The surface this nanobody covered on its target, a DUF3783 domain-containing protein from Clostridium, is made mostly of helices, with a short stretch of strand and a little loop. It mixes hydrophobic side chains with acidic and basic ones.

Target: MENKSQVLIYGFTNDEISQIKETFNESKIPSILTLSESMAKMKINDIMEGKENLTDDTKLPDEKLVLFNNVSDKKIEKVIPAVIKISNKKPIFAVVTPVSINWSLKYLIEHMIDERSWYLKNNKK

Starting nanobody: QVQLVESGGALVQPGGSLRLSCAASGFTSDIDLMRWYRQAPGKEREWVAGMFEVLYRTSYEDSVKGRFTISRDDARNTVYLQMNSLKPEDTAVYYCNVYDDGDYWGQGTQVTVSS

Predicted complex (target, then binder):
């Protein structure tokens, strides 16, 4: 498991990214990594290690992502409301696990979309 | 609009158990966070437990892990905090919090753990 504490973000505007960075600094989040669509085929592990395997032929879903790696639950509970307030569209939130660290960015986002759909179905209104 | 009413606070002996309830009006299944906080006299309010709906998981402050459980009854629009193995340091006013485009707070319920 990667021990480095960091948050990976995708799909935010430059203005939103600036506000998020200020919020994370106040919450003492030590590292923020901005993801791009060119990283779609890269494993989460490789992205966090700073490796490059960029592509221009792979589309990502039109979603915003906030991905926590080794961030305490106390910090996460403060950060989630702050990011939602900044963003005009509710982001997908997730944590890196021993399983998901080996997923590509594209697969992770698609998996989270499926998980959201399953959750909404089972939470009947 | 969301309104929250906590109940279930009581005086209990060390080692005892207690279940707090938080009844919500206007409560929806699309709530982003449901949390319990507590505040002891002369101390700052501290986070105790959270149901992070946007992460599909529950989480706990280290000192209550294994003793406290947060849960939700969607049919009754009620959030619970089951507190087991209570200790004197758990004495506090317990507050329910819901985040849904803003924080909503209840008025609190007193828990006292004393022999």
């Amino acid at each position: 498991m990667e021990n480095k504490s960091q948050v990976l973000i995708y799909g935010f505007t430059n203005d939103e990214i600036s506000q998020i960075k200020e919020t994370f600094n106040e919450s003492k989040i030590p590292s923020i990594l901005t993801l791009s669509e060119s990283m779609a085929k890269m494993k989460i592990n490789d992205i966090m290690e700073g490796k490059e395997n960029l592509t221009d032929d792979t589309k990502l879903p039109d979603e915003k992502l906030v991905l926590f790696n080794n961030v305490s639950d106390k910090k996460i509970e403060k950060v989630i409301p702050a990011v939602i307030k900044i963003s005009n569209k509710k982001p997908i939130f997730a944590v890196v696990t021993p399983v998901s660290i080996n997923w590509s960015l594209k697969y992770l986002i698609e998996h989270m979309i499926d998980e959201r759909s399953w959750y909404l179905k089972n939470n009947k209104k | 609009q969301v309104q929250l009413v906590e109940s279930g606070g009581a005086l209990v002996q060390p080692g005892g158990s207690l279940r707090l309830s938080c009844a919500a009006s206007g409560f929806t299944s699309d709530i982003d966070l449901m949390r319990w906080y507590r505040q002891a006299p002369g101390k700052e309010r501290e986070w105790v437990a959270g149901m992070f709906e946007v992460l599909y998981r529950t989480s706990y402050e280290d000192s209550v892990k294994g003793r406290f459980t947060i849960s939700r009854d969607d049919a009754r629009n009620t959030v619970y905090l089951q507190m087991n193995s209570l200790k004197p340091e758990d004495t506090a006013v317990y507050y329910c919090n819901v985040y849904d485009d803003g924080d909503y707070w209840g008025q609190g319920t007193q828990v006292t753990v004393s022999s």

All structures and binding effects here were computed, not measured. Residues are numbered sequentially along each chain, without an antibody numbering scheme. Each round mutated the parent sequence, meaning the best binder up to that point.

Round 1 made p.Val54Leu/p.Tyr99Ala. The binder's Val54, in CDR2, lay against target Ile80 and Phe93, and its Tyr99, in CDR3, against Pro81 and Ile84. Following these mutations, the target was predicted to be bound worse than by the parent. No reliable pose emerged. Removing the ring may have uncovered a hydrophobic patch, though neither mutation was isolated.

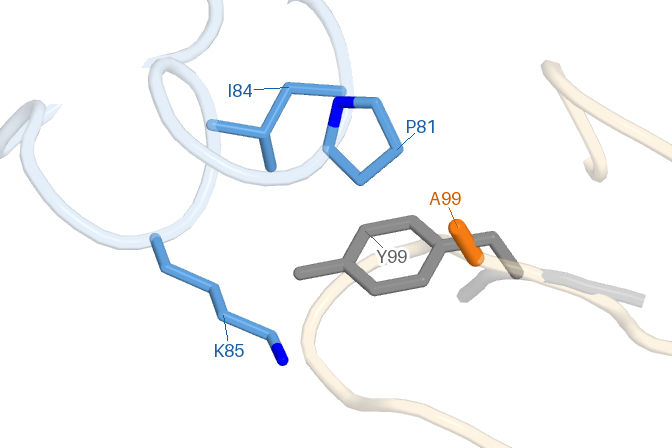
The p.Tyr99Ala site beside target Pro81, Ile84 and Lys85, with the old side chain gray, the new one orange and target residues blue. In every panel, a dashed line is a polar contact in that particular model; the text follows the consensus of the predictions, so the two can differ.

Round 2 tried p.Tyr99Phe, removing the hydroxyl from the ring that met target Pro81 and Ile84. Introducing it raised predicted binding. Phe99 kept both contacts and added target Lys85, which also formed a salt bridge with binder Asp103. A plain ring probably suited this largely nonpolar spot better. This became the parent sequence.

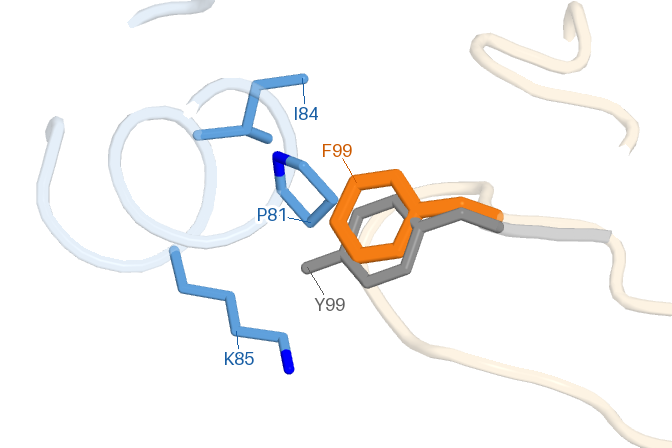
The p.Tyr99Phe site with target Pro81, Ile84 and Lys85.

Round 3 combined p.Met34Leu/p.Phe52Tyr. Met34, in CDR1, had no consistent target contact, while Phe52, in CDR2, rested on target Asp73, Ile76 and Glu77. Compared with the parent, the pair produced much looser modelled binding. Leu34 made no lasting contact either, and Tyr52 kept only Glu77. Binder Arg35 and Ser59 lost hydrogen bonds and Tyr56 left target Glu115, suggesting a wider shift.

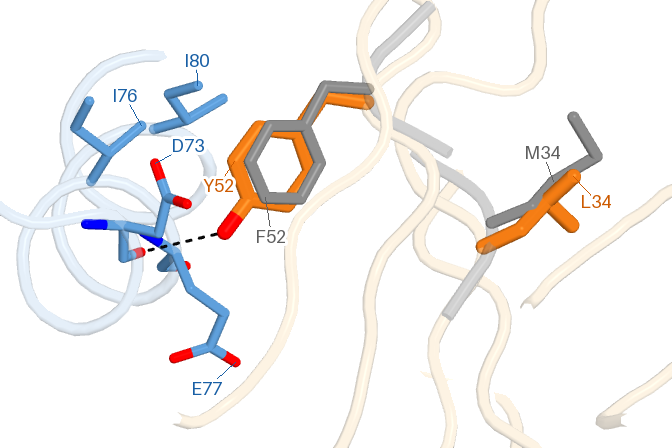
The p.Met34Leu/p.Phe52Tyr variant with target Asp73, Ile76, Glu77 and Ile80.

Round 4 tested p.Asp32Asn/p.Arg35His in CDR1. Asp32 touched target Ile84 and paired with Lys90; Arg35 held target Glu77 by a salt bridge and a hydrogen bond to its backbone. The variant showed a large predicted affinity loss. It could not be placed confidently, plausibly because both charge pairs were given up at once.

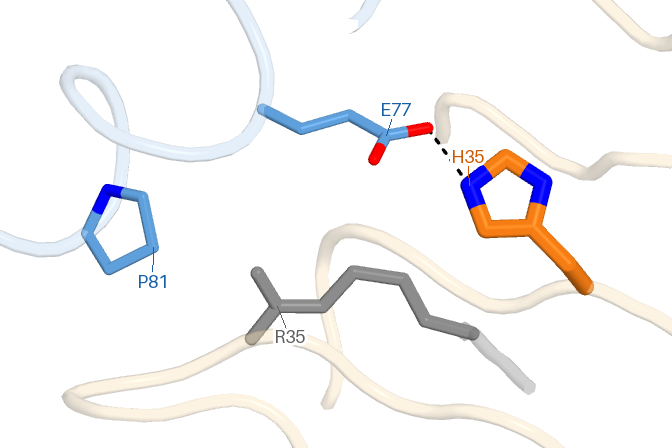
The p.Arg35His site with target Glu77 and Pro81.

Round 5 brought p.Tyr56Val, at a CDR2 residue lying against target Glu115 and Tyr119. Predicted binding remained comparable, and the parent stayed. Val56 only grazed Tyr119, so the ring's contacts apparently contributed little.

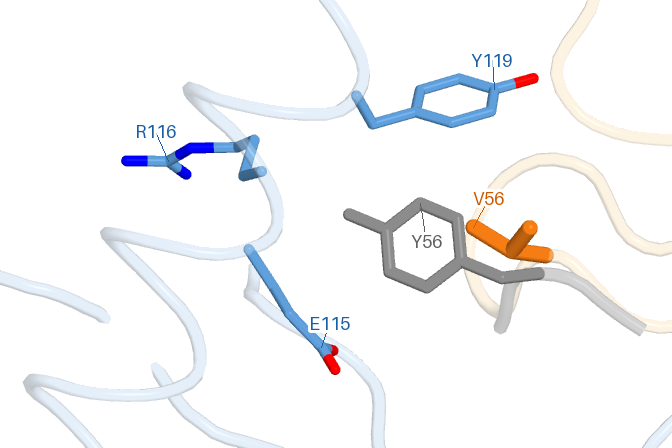
The p.Tyr56Val site with target Glu115, Arg116 and Tyr119.

Round 6 paired p.Val54Trp/p.Phe99Ile, changing the residues against target Ile80 and Phe93, and against Pro81, Ile84 and Lys85, respectively. Afterwards, the target was expected to be bound far worse than by the parent. No dependable pose was found. Tryptophan may have been too bulky, isoleucine a poor substitute for a flat ring, or both.

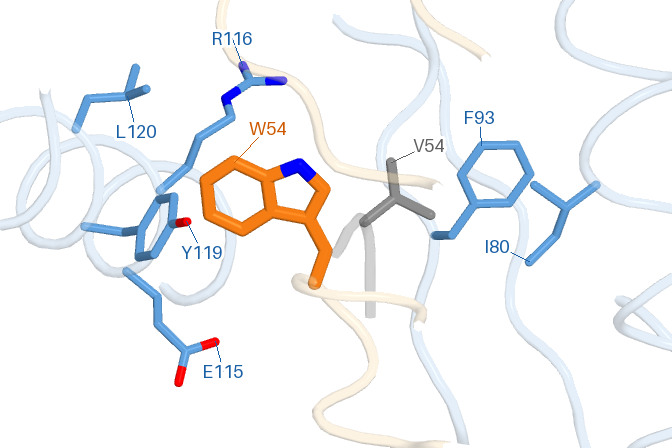
The p.Val54Trp site with target residues including Ile80, Phe93 and Tyr119.

Round 7 made p.Asp30Ile/p.Leu55Arg. Asp30, in CDR1, formed a salt bridge with target Lys124, and Leu55, in CDR2, nestled against target Ile80, Phe93, Ala94 and Val95. Introducing the pair sharply lowered predicted binding. The pose was uncertain. A charge in that hydrophobic site is a likely culprit, though it was not tested alone.

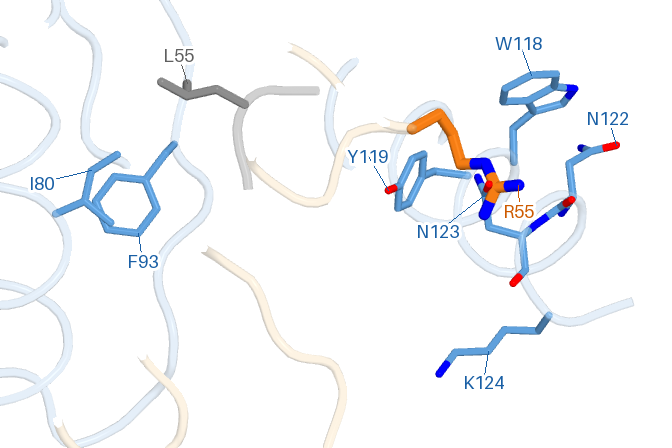
The p.Leu55Arg site, laid onto the parent's pose, with target residues including Ile80, Phe93 and Tyr119.

Round 8 used p.Asp32Lys to reverse the charge that sat by target Ile84 and paired with Lys90. Relative to the parent, it gave looser computed binding. Lys32 hardly reached either residue, presumably because attraction to Lys90 had become repulsion.

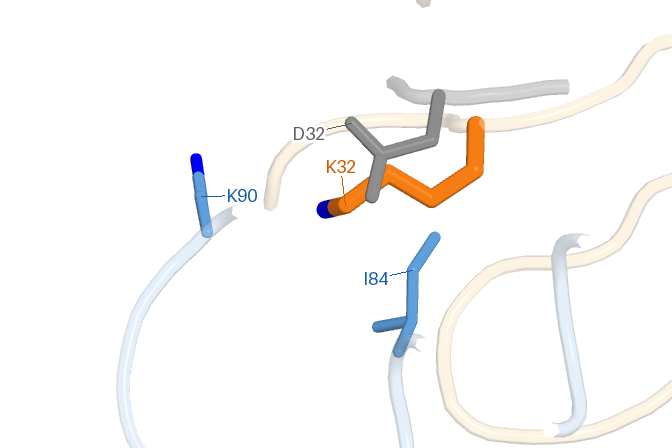
The p.Asp32Lys site with target Ile84 and Lys90.

Round 9 tried p.Asp30Asn, neutralizing the partner of target Lys124. The result was roughly predicted affinity parity, and the parent was kept. Asn30 merely brushed target Leu120 and Asn123. The lost salt bridge thus seemed dispensable, as exposed ones often are.

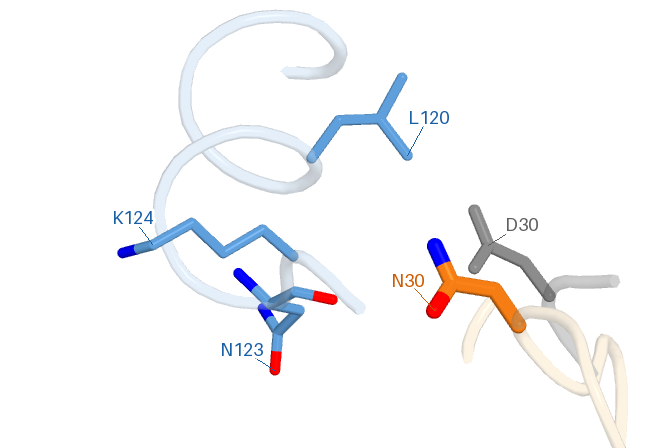
The p.Asp30Asn site with target Leu120, Asn123 and Lys124.

Round 10 tested p.Phe52Tyr alone, adding a hydroxyl to the ring on target Asp73, Ile76 and Glu77. Modelled binding deteriorated. Again Tyr52 kept only Glu77, and binder Ser59 lost its hydrogen bond to Asp73. The longer side chain may have lacked room. The drop was smaller than in round 3, hinting that p.Met34Leu had carried its own cost.

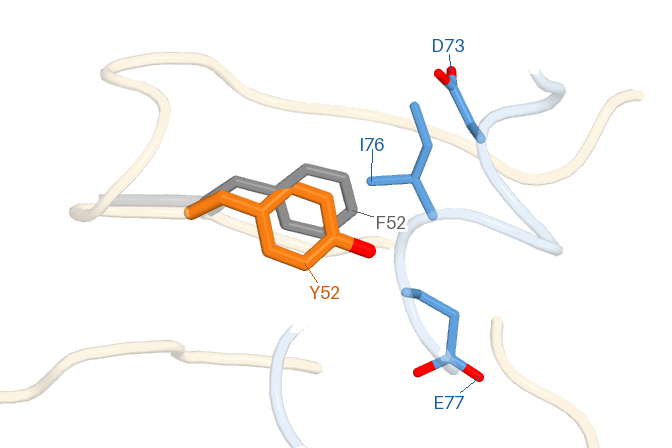
The p.Phe52Tyr site with target Asp73, Ile76 and Glu77.

Round 11 combined p.Asp32Asn/p.Arg57Pro. Asp32 paired with target Lys90, and Arg57, in CDR2, with target Asp73. Following the change, the target was predicted to be bound much more weakly than by the parent. There was no trustworthy pose. Both salt-bridging charges were gone, and proline may also have distorted CDR2.

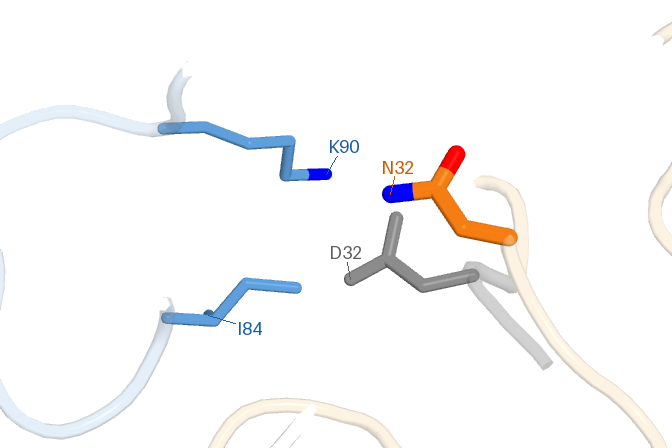
The p.Asp32Asn site, laid onto the parent's pose, with target Ile84 and Lys90.

Round 12 made p.Phe99Leu, replacing the ring on target Pro81, Ile84 and Lys85. Introducing it greatly reduced predicted binding. The model settled on no clear pose. Since leucine is also hydrophobic, the ring's size and flat face probably mattered.

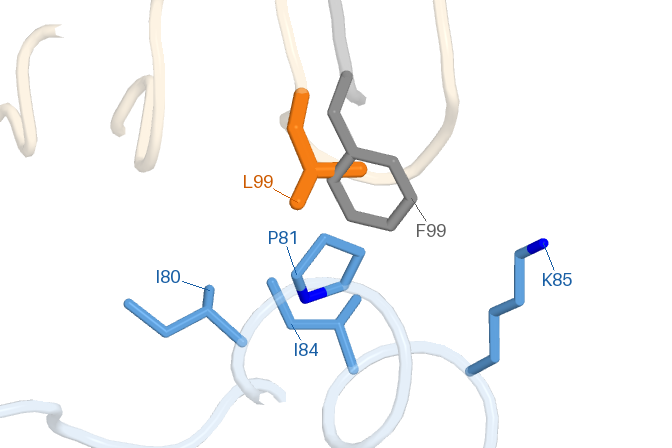
The p.Phe99Leu site with target Ile80, Pro81, Ile84 and Lys85.

Round 13 brought p.Ser59Thr/p.Phe99Trp. Ser59, in CDR2, touched and hydrogen-bonded to target Asp73, while Phe99 covered Pro81, Ile84 and Lys85. Against the parent, these produced far looser modelled binding. Thr59 touched Asp73 without the hydrogen bond, and Trp99 lost Lys85. Also gone were the binder's Asp103 salt bridge, Asp32 contact with target Ile84 and Arg35 hydrogen bond. Either larger side chain could have nudged the binder aside.

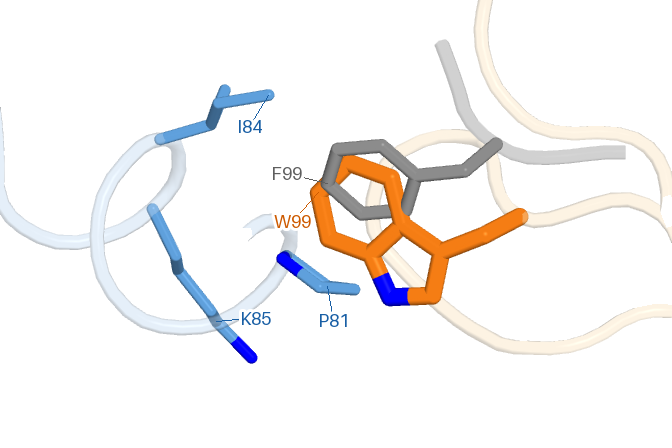
The p.Phe99Trp site with target Pro81, Ile84 and Lys85.

Round 14 tried p.Leu55Val, shortening the residue against target Ile80, Phe93, Ala94 and Val95. The variant had a large predicted affinity loss. Val55 retained only Phe93 and Ala94, so it was probably too short to fill the site.

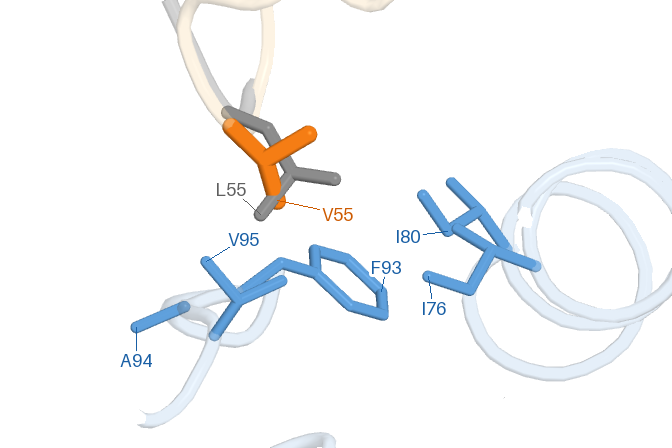
The p.Leu55Val site with target Ile76, Ile80, Phe93, Ala94 and Val95.

Round 15 paired p.Arg57Tyr/p.Asp101Asn. Arg57 formed a salt bridge with target Asp73, and Asp101, in CDR3, skimmed target Ile84. Computed binding stayed about level, leaving the parent in place. Tyr57 packed against Asp73 and hydrogen-bonded to it, perhaps making up for the salt bridge, while Asn101 had no persistent contact.

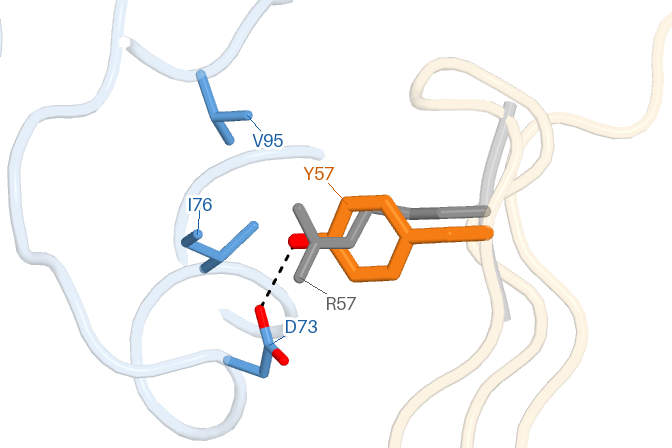
The p.Arg57Tyr site with target Asp73, Ile76 and Val95.

Round 16 tested p.Leu55Met, again at the residue meeting target Ile80, Phe93, Ala94 and Val95. The target was expected to be bound about as well as by the parent, which was retained. Met55 kept all but Val95. Long and flexible, it could apparently fill space that valine could not.

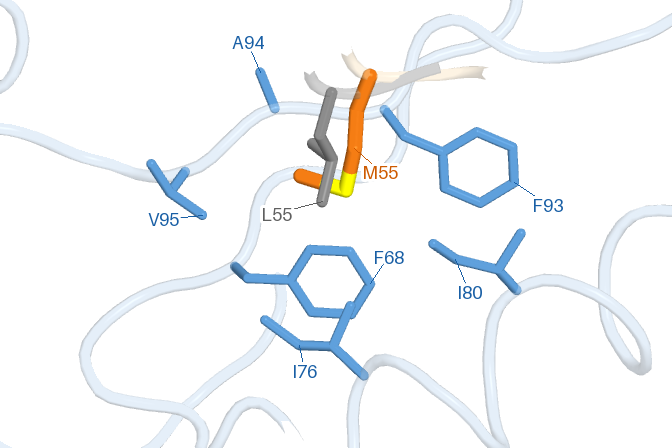
The p.Leu55Met site with target residues including Ile80, Phe93, Ala94 and Val95.

Round 17 made p.Phe52Asn/p.Val54Leu. Phe52 lay on target Asp73, Ile76 and Glu77, and Val54 on Ile80 and Phe93. Introducing the pair raised predicted binding greatly, and it was carried forward. Asn52 only lightly touched Ile76, Glu77 and Ile80, and Leu54 packed against Phe93. Binder Asp32 lost target Ile84, Leu33 lost Ile80, and Tyr37 lost its hydrogen bond to Glu77. These thinner contacts do not explain the gain, and neither mutation can be credited alone. The presence of p.Val54Leu here does point to p.Tyr99Ala as the likelier problem in round 1.

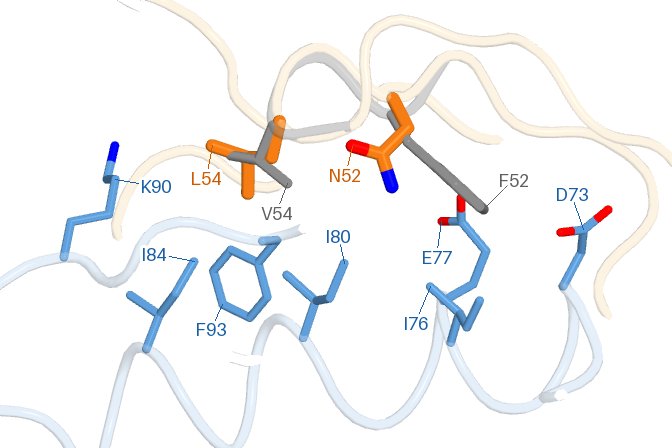
The p.Phe52Asn/p.Val54Leu sites with target residues including Ile76, Glu77, Ile80 and Phe93.

The best design overall was therefore p.Phe52Asn/p.Val54Leu/p.Tyr99Phe, with a confidently modelled interface and far better predicted binding than the start.

Final nanobody: QVQLVESGGALVQPGGSLRLSCAASGFTSDIDLMRWYRQAPGKEREWVAGMNELLYRTSYEDSVKGRFTISRDDARNTVYLQMNSLKPEDTAVYYCNVFDDGDYWGQGTQVTVSS

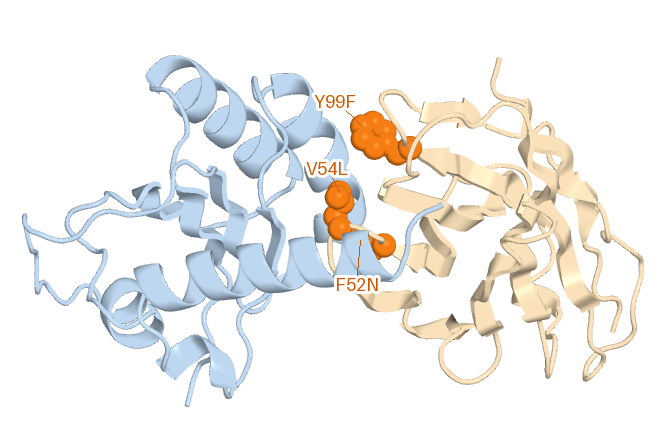
The whole final complex, with the target pale blue, the binder pale orange and side chains that differ from the start as orange spheres.

For this target, the predictions favored two well-fitted hydrophobic anchors: phenylalanine at binder position 99, over target Pro81, Ile84 and Lys85, and leucine or methionine at 55, against the target's Ile80 and Phe93. They also favored asparagine at 52 together with leucine at 54.

Around those anchors, the best model matched charges, pairing binder Asp32 with target Lys90, Arg35 with Glu77, Arg57 with Asp73 and Asp103 with Lys85. Tyrosine appeared acceptable at 57, and positions 30 and 56 tolerated asparagine and valine, respectively. Binder Trp47, against target Asp73, Lys74 and Glu77, and Glu53, hydrogen-bonded to target Tyr119, were never varied.

The predictions argued against leucine at binder position 99, valine at 55, tyrosine at 52 and lysine at 32. Less certainly, since they came only in pairs, they discouraged tryptophan at 54 or 99, arginine at 55, proline at 57 and removing the charge at 32 or 35.